Designing a Minibinder Against a Lachnospiraceae Phosphoesterase

The binder covers a patch of a Lachnospiraceae phosphoesterase made up of an exposed β-strand, the loops around it and the end of a nearby helix. The 75-residue minibinder pairs its first strand with the target's strand and lays its first helix alongside. All structures and outcomes here come from computer prediction, not from laboratory measurement.

The target sequence is: MKKILVLSDSHGEVDAMVQAVHLENPDMVIHLGDCMRDATRLKQQCPEIVLEQVPGNCDLSMDVCTRVLLVSGMPIMICHGHEYGVKMGLLGLRLKAEELGVKAVLFGHTHRVFYEDLNGIIYLNPGSIGSPPYEISPSYGILTVDGQNEKIRYDVKYLEDVVC

The starting binder is: QKKKLKKKTFKRILYVLRRIIRYMIRRGQRKMVITIEEDDYEELKEDLDDEAFEELLRIFKQNGIRIRVFSDKNQ

Predicted starting complex, target first:
């Protein structure tokens, strides 16, 4: 069973990510972009973490491609979300996920927490760990991948609620 | 315990890779990055003979699939 910390849209707030890592003690950290530099700084402060990151729209990456993680053989699509126009709706993202046969899709960009389980595919936006909407606490996601039972579970936590 | 999990993971990885290859061919997609845990990658390599593994890598390259391996030892 693997515990994955899902972070997005950190916008320079590395301390919040370090705090989330210490609170959750995950097997793996995924940073969904905006900005990759923040994830690099997180790795520098927490060198023991297993880190995967994708470029956001601020990262000027030329690598616009489909990304799939295999965690205990469970396929998880990851992206920042700007590539699929997620601010305009999720249709494009859902069509791609269904065709690929992934079990989960992780995305960011909107700075808004979102989740749904549709046709056996989990869609999760952890919200923003660094630049949440007005009066919203910084947030992050958790995925628990149970490869033995072929199940993925998810949760979203708000940093204020965890550290209180 | 580890052997049982490795066998199950190997079969799942092969199933997922076949599905992805079919998608790439059907849609004409030429760019995909697949990231695999180091232990799972080594399991795949161990369970295929060297010739079969190299053929798998050749098929990925021909279809625009790049394999990355998670590493917690990049320090």
């Amino acid at each position: 069973m693997k515990k994955i910390l899902v972070l997005s849209d950190s916008h320079g707030e590395v301390d919040a990510m370090v705090q989330a890592v210490h609170l959750e003690n995950p097997d793996m950290v995924i940073h969904l972009g905006d900005c990759m530099r923040d994830a690099t700084r997180l790795k520098q402060q927490c060198p023991e973490i297993v880190l995967e990151q994708v470029p956001g729209n601020c990262d000027l990456s030329m690598d616009v491609c489909t990304r799939v993680l295999l965690v205990s053989g469970m396929p998880i699509m990851i992206c920042h979300g700007h590539e699929y126009g997620v601010k305009m709706g999720l249709l494009g993202l859902r069509l791609k996920a269904e065709e690929l046969g992934v079990k989960a899709v992780l995305f960011g960009h909107t700075h808004r927490v979102f989740y749904e389980d549709l046709n056996g595919i989990i869609y999760l936006n952890p919200g923003s760990i660094g630049s949440p909407p007005y009066e919203i606490s910084p947030s992050y996601g958790i995925l628990t991948v149970d490869g033995q039972n072929e199940k993925i579970r998810y949760d979203v936590k708000y940093l204020e609620d965890v550290v209180c | 315990q580890k052997k049982k999990l490795k066998k199950k993971t190997f079969k799942r990885i092969l199933y997922v890779l076949r599905r992805i290859i079919r998608y790439m061919i059907r849609r004409g997609q030429r760019k995909m990055v697949i990231t695999i845990e180091e232990d799972d990658y080594e399991e795949l390599k161990e369970d295929l003979d060297d010739e079969a593994f190299e053929e798998l890598l050749r098929i990925f390259k021909q279809n625009g699939i790049r394999i990355r391996v998670f590493s917690d030892k990049n320090q």

Each candidate carries one or more swaps in the binder and is compared with the working design, the best one found up to that point.

The first candidate, T35R, is probably a much worse binder. The binder's Thr35 sits in the paired strand, making backbone hydrogen bonds to the target's Val68 and Leu70 while its side chain rests against Glu52 and Leu69. With arginine there, no reliable complex is predicted. Threonine is branched at its β-carbon and favors strands, so a long, flexible replacement may support the pairing less well.

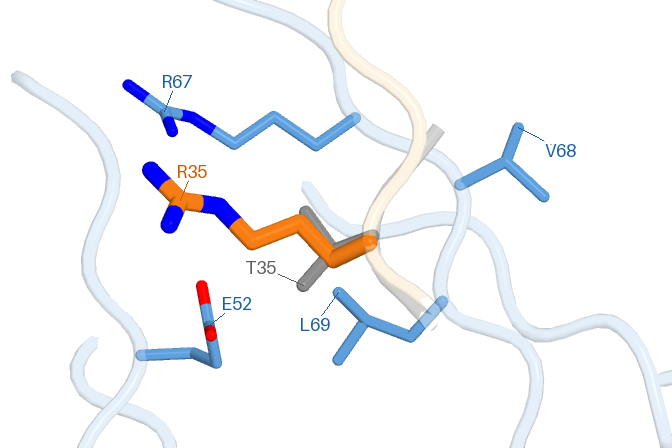
T35R beside the target's Glu52, Arg67, Val68 and Leu69, with the old side chain gray, the new one orange and target residues blue. Each close-up shows one of several predicted models, with close polar atoms joined by dashes; some don't hold up in repeat predictions, and the text doesn't count them.

With I34V, the binder's predicted hold on the target is essentially unchanged. Ile34, in the same binder strand, packs against the target's Leu70, and so does valine. Keeping a branched, hydrophobic side chain appears to be enough here. The working design retains isoleucine.

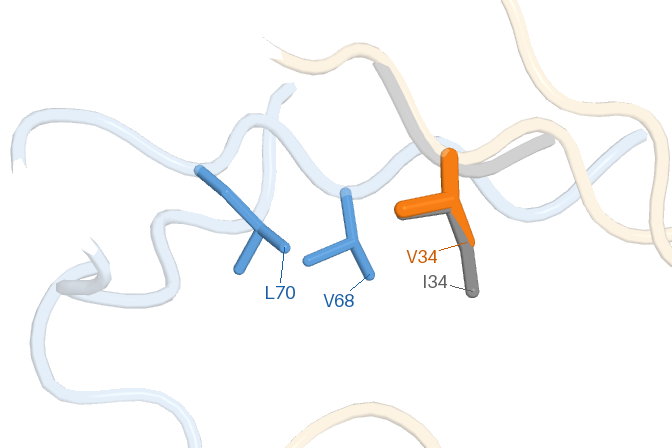
I34V with the target's Val68 and Leu70.

Predicted binding with R27Q worsens. Arg27, on the binder's first helix, forms a salt bridge with the target's Glu99. Glutamine is polar but uncharged, and the candidate has no dependable placement on the target, which suggests that the charge pair helps secure this end of the helix.

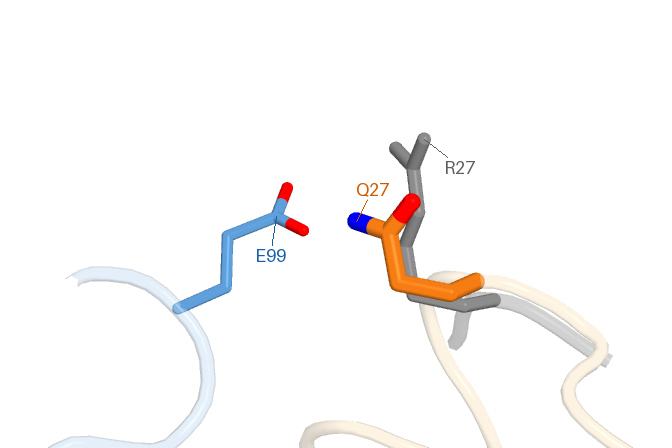
R27Q laid onto the earlier design's pose, with the target's Glu99.

Introducing K8Y lowers the binder's computed affinity. Near the other end of that helix, the binder's Lys8 donates a hydrogen bond to the backbone of the target's Gln148. With tyrosine, the binding geometry becomes uncertain. A stiff ring may be less able than a flexible chain to bring a donor to that backbone.

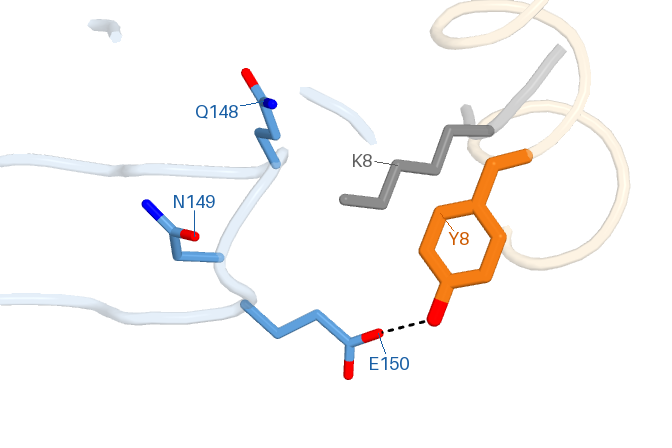
K8Y near the target's Gln148, Asn149 and Glu150.

With R12M, modelled binding comes out far weaker than for the working design. The binder's Arg12 hydrogen-bonds to the backbone of the target's Ser72 and Gly147, packs against Gly73, Met74 and Glu150, and forms a salt bridge with Glu150. Methionine offers length but neither charge nor side-chain donors, and no convincing complex emerges. The arginine probably serves as an anchor, tying neighboring target loops to the binder's helix.

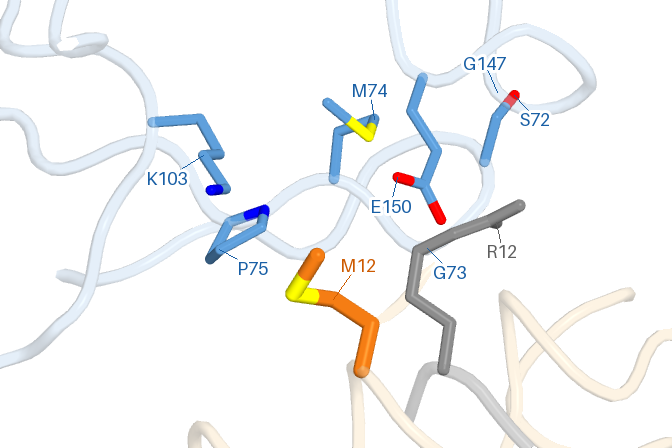
R12M among the target's Ser72, Gly73, Met74, Gly147 and Glu150.

The candidate with I36V is likely a far poorer binder. Ile36, in the binder's paired strand, packs against the target's Leu70. Valine is only one carbon smaller, yet the prediction no longer settles on a bound arrangement. The contacts do not explain why the same trim is tolerated at position 34, though position 36 may need the extra reach to fill its space.

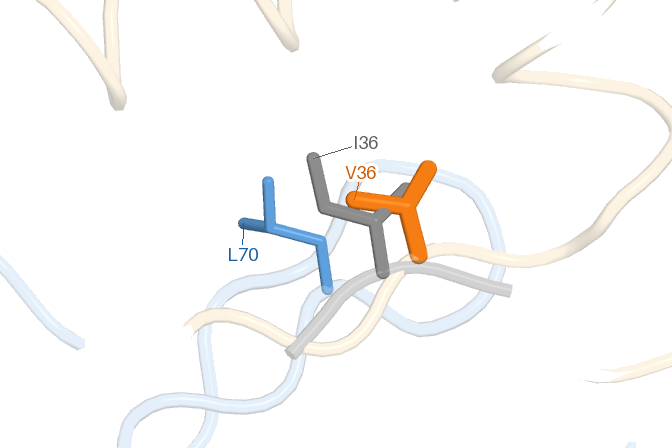
I36V against the target's Leu70.

With R19K, the modelled grip on the target stays about the same. Arg19 on the binder's helix lies against the target's Gly101, and lysine keeps both that contact and the positive charge. The binder's Thr35 also gains a hydrogen bond to the target's Glu52, without evident benefit. The swap is not carried forward.

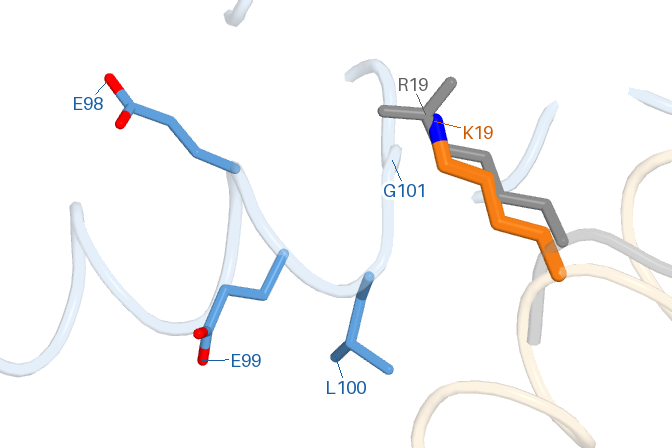
R19K beside the target's Glu98, Glu99, Leu100 and Gly101.

Computed binding with K31F declines. Lys31, in a binder loop, only grazes the target's Val64, Cys65 and Thr66, and the phenylalanine candidate cannot be placed with confidence. Such light contacts say little about the cause, but a water-exposed loop may be a poor home for a hydrophobic ring.

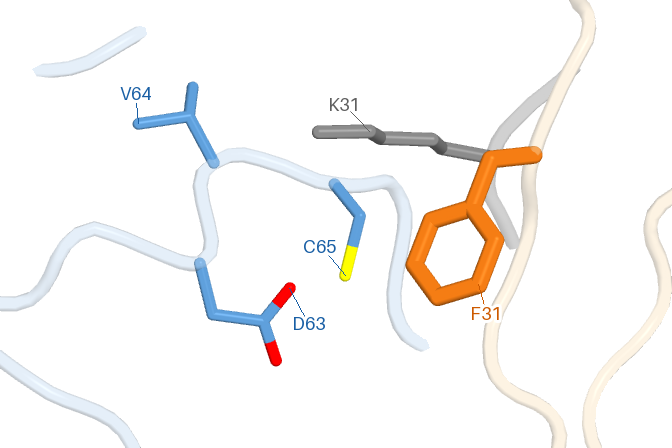
K31F laid onto the earlier design's pose, with the target's Asp63, Val64 and Cys65.

Introducing R66Y reduces the predicted affinity. Arg66, on the binder's second strand, is just within reach of the target's Asp63. Tyrosine removes the positive charge and leaves the complex poorly defined. Attraction between the opposite charges may matter even without close contact.

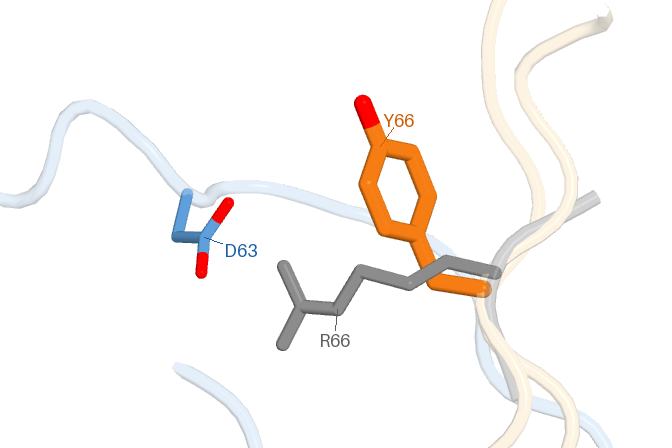
R66Y near the target's Asp63.

With I13T, binding is predicted to be stronger than for the working design. On the binder's helix, isoleucine and threonine alike only brush the target's Leu70 and Gly73. The differences lie elsewhere in the binder: Leu17 now packs on the target's Leu70, Lys31 rests against its Cys65, and Asp40 hydrogen-bonds to the backbone of its Ser72. The smaller side chain may let the binder seat itself differently. This candidate becomes the working design.

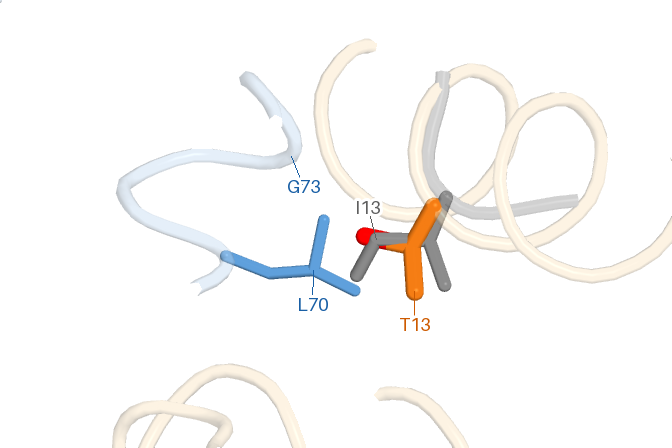
I13T with the target's Leu70 and Gly73.

The combination K8R/R19K/F70Y probably makes a worse binder. Where the binder's Lys8 hydrogen-bonds to the target's Gln148, arginine scarcely reaches it. Position 19 lies lightly against the target's Leu100 and Gly101 with either side chain. On the binder's second strand, Phe70 packs against the target's Met28, Val50, Glu52 and Leu69, whereas the more polar tyrosine keeps only Met28 and Val50. The binder's Asp72 gains a salt bridge to the target's Lys2, but Asp40 loses its hydrogen bond. The lost bonds and packing could explain the decline, although no single swap can be blamed, and the set is dropped.

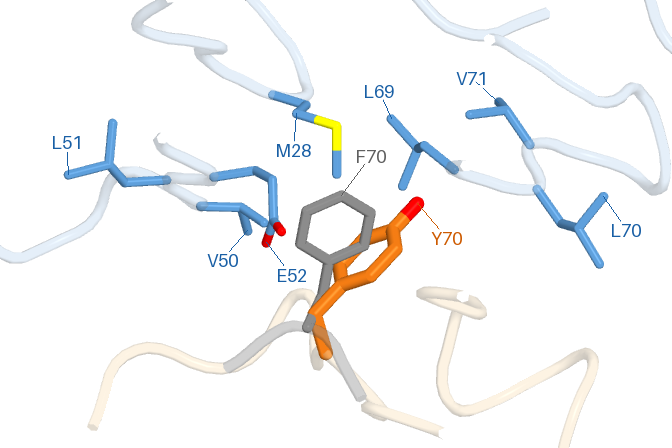
F70Y with the target's Met28, Val50, Glu52 and Leu69.

With M32Q, the binder's computed hold loosens sharply. Met32, in the binder's paired strand, packs against the target's Thr66. Glutamine is similar in size but ends in a polar amide, and it yields no trustworthy pose. This end of the strand pairing seems to need a nonpolar side chain.

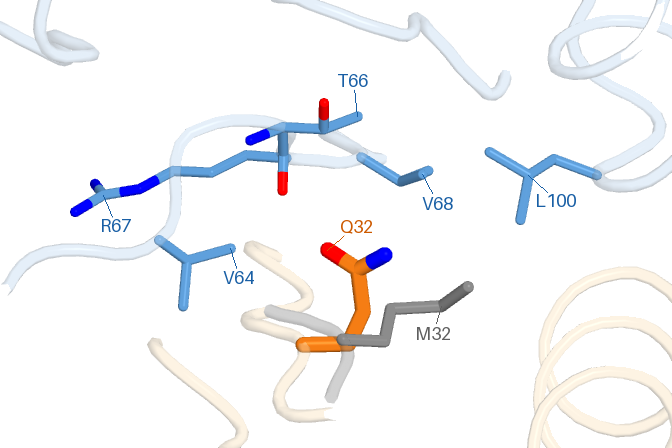
M32Q among the target's Val64, Thr66, Arg67 and Val68.

Predicted binding with T9I improves. Position 9 of the binder's helix packs against the target's Ser72 both before and after the swap, and the binder's Lys31 loses its contact with the target's Cys65, so the contacts do not account for the gain. Isoleucine may cover the loop better, and it generally suits a helix better than threonine does. T9I joins I13T in the working design.

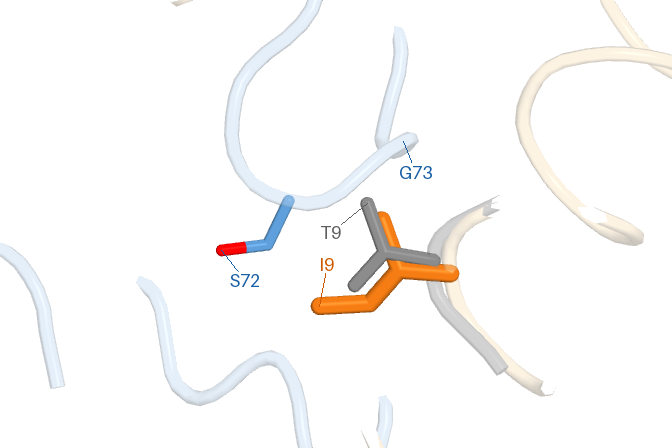
T9I beside the target's Ser72 and Gly73.

Introducing D72E leaves the modelled affinity about where it was. Asp72, in a binder loop, makes only glancing contact with the target's Val50, while the longer glutamate packs against it. The binder's Arg19 also settles onto the target's Leu100 and Gly101, hydrogen-bonding to the Leu100 backbone. Added contacts do not always bring a predicted gain, and the working design keeps aspartate.

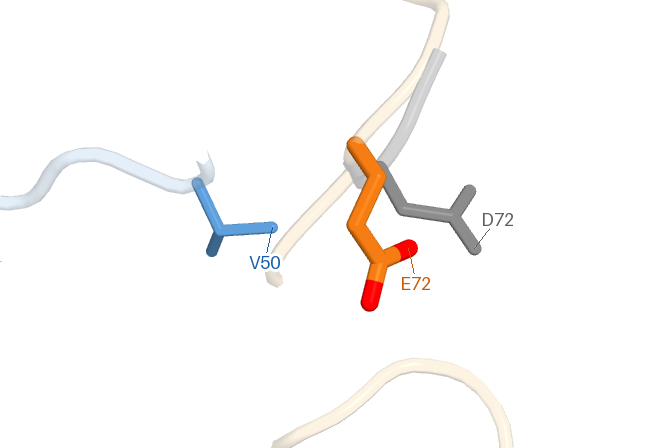
D72E next to the target's Val50.

With K8R/V16S/D72L, computed binding comes out stronger than for the working design. The binder's Lys8 is by now only skimming the target's Gln148, and arginine restores the backbone hydrogen bond. Val16 on the binder's helix packs against the target's Leu70 and Pro75; serine gives up Leu70, keeps Pro75 and hydrogen-bonds to the backbone of Gly73. The binder's Leu72 packs against the target's Lys2, whose long hydrocarbon stem can suit a nonpolar partner. In addition, the binder's Arg19 packs on the target's Gly101 and bonds to the backbone of Glu98, while Ile20 meets the target's Val68. The credit belongs to the set, particularly since K8R also appears in a combination that fares worse. All three swaps are carried forward.

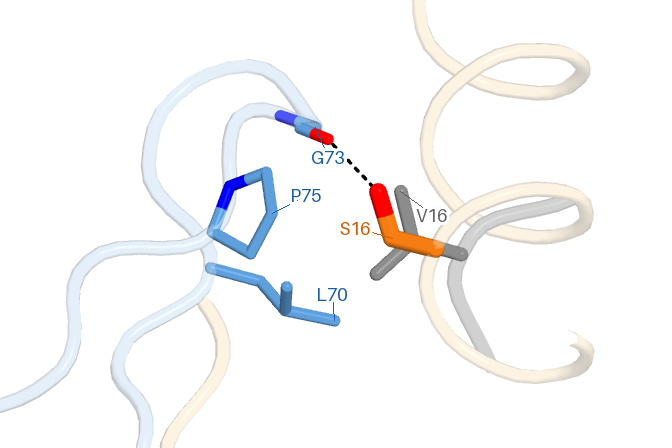
V16S with the target's Leu70, Gly73 and Pro75.

T35R, made on this working design, is probably a worse binder. This time the complex is well defined. Arginine keeps the strand pairing and the packing against the target's Glu52 and Leu69, and it replaces threonine's hydrogen bond to Glu52 with a salt bridge. The binder's Lys31 gains a backbone hydrogen bond to the target's Thr66, but Ile20 and Val33 lose their packing on the target's Val68 and Arg67, respectively. Both T35R candidates suggest that compact threonine fits this strand better, even when arginine finds an opposite charge. Thr35 stays.

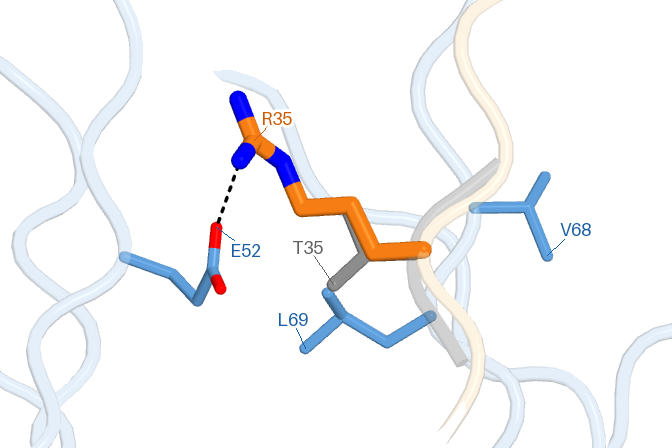
T35R with the target's Glu52, Val68 and Leu69.

The best design overall carries K8R/T9I/I13T/V16S/D72L. It has a confidently modelled interface and is predicted to bind far better than the starting design.

Its sequence is: QKKKLKKRIFKRTLYSLRRIIRYMIRRGQRKMVITIEEDDYEELKEDLDDEAFEELLRIFKQNGIRIRVFSLKNQ

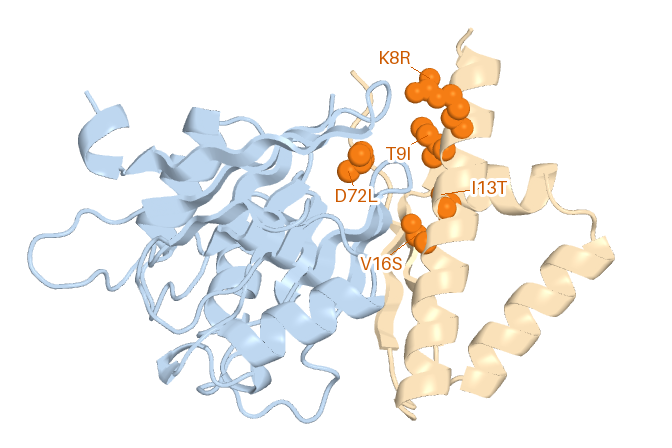
The whole final complex, with the target pale blue, the binder pale orange and the side chains that differ from the start as orange spheres.

For this target, the predictions favor a binder strand that pairs with the target's Val68 and Leu70, carrying nonpolar methionine at 32, isoleucine or valine at 34, threonine at 35 and isoleucine at 36. Along the binder's helix, they favor Arg12 reaching the target's Glu150 and loop backbones, a positive charge at 27 facing the target's Glu99, and a long, basic hydrogen-bond donor at 8. Isoleucine is preferred at 9 and the smaller threonine at 13, while 19 accepts arginine or lysine. Arg8, Ser16 and Leu72 are supported only as a group.

Around these positions, the modelled interface uses the binder's Tyr23 against the target's helix, Glu37 opposite the target's Lys2, Arg68 opposite its Glu52, and Phe70 over its Met28 and Val50, although none of these is tested alone. The predictions advise against removing the charge at binder position 12 or 27, shortening Ile36, putting a polar amide at 32 or arginine at 35, and replacing the basic residues at 8, 31 or 66 with aromatic rings.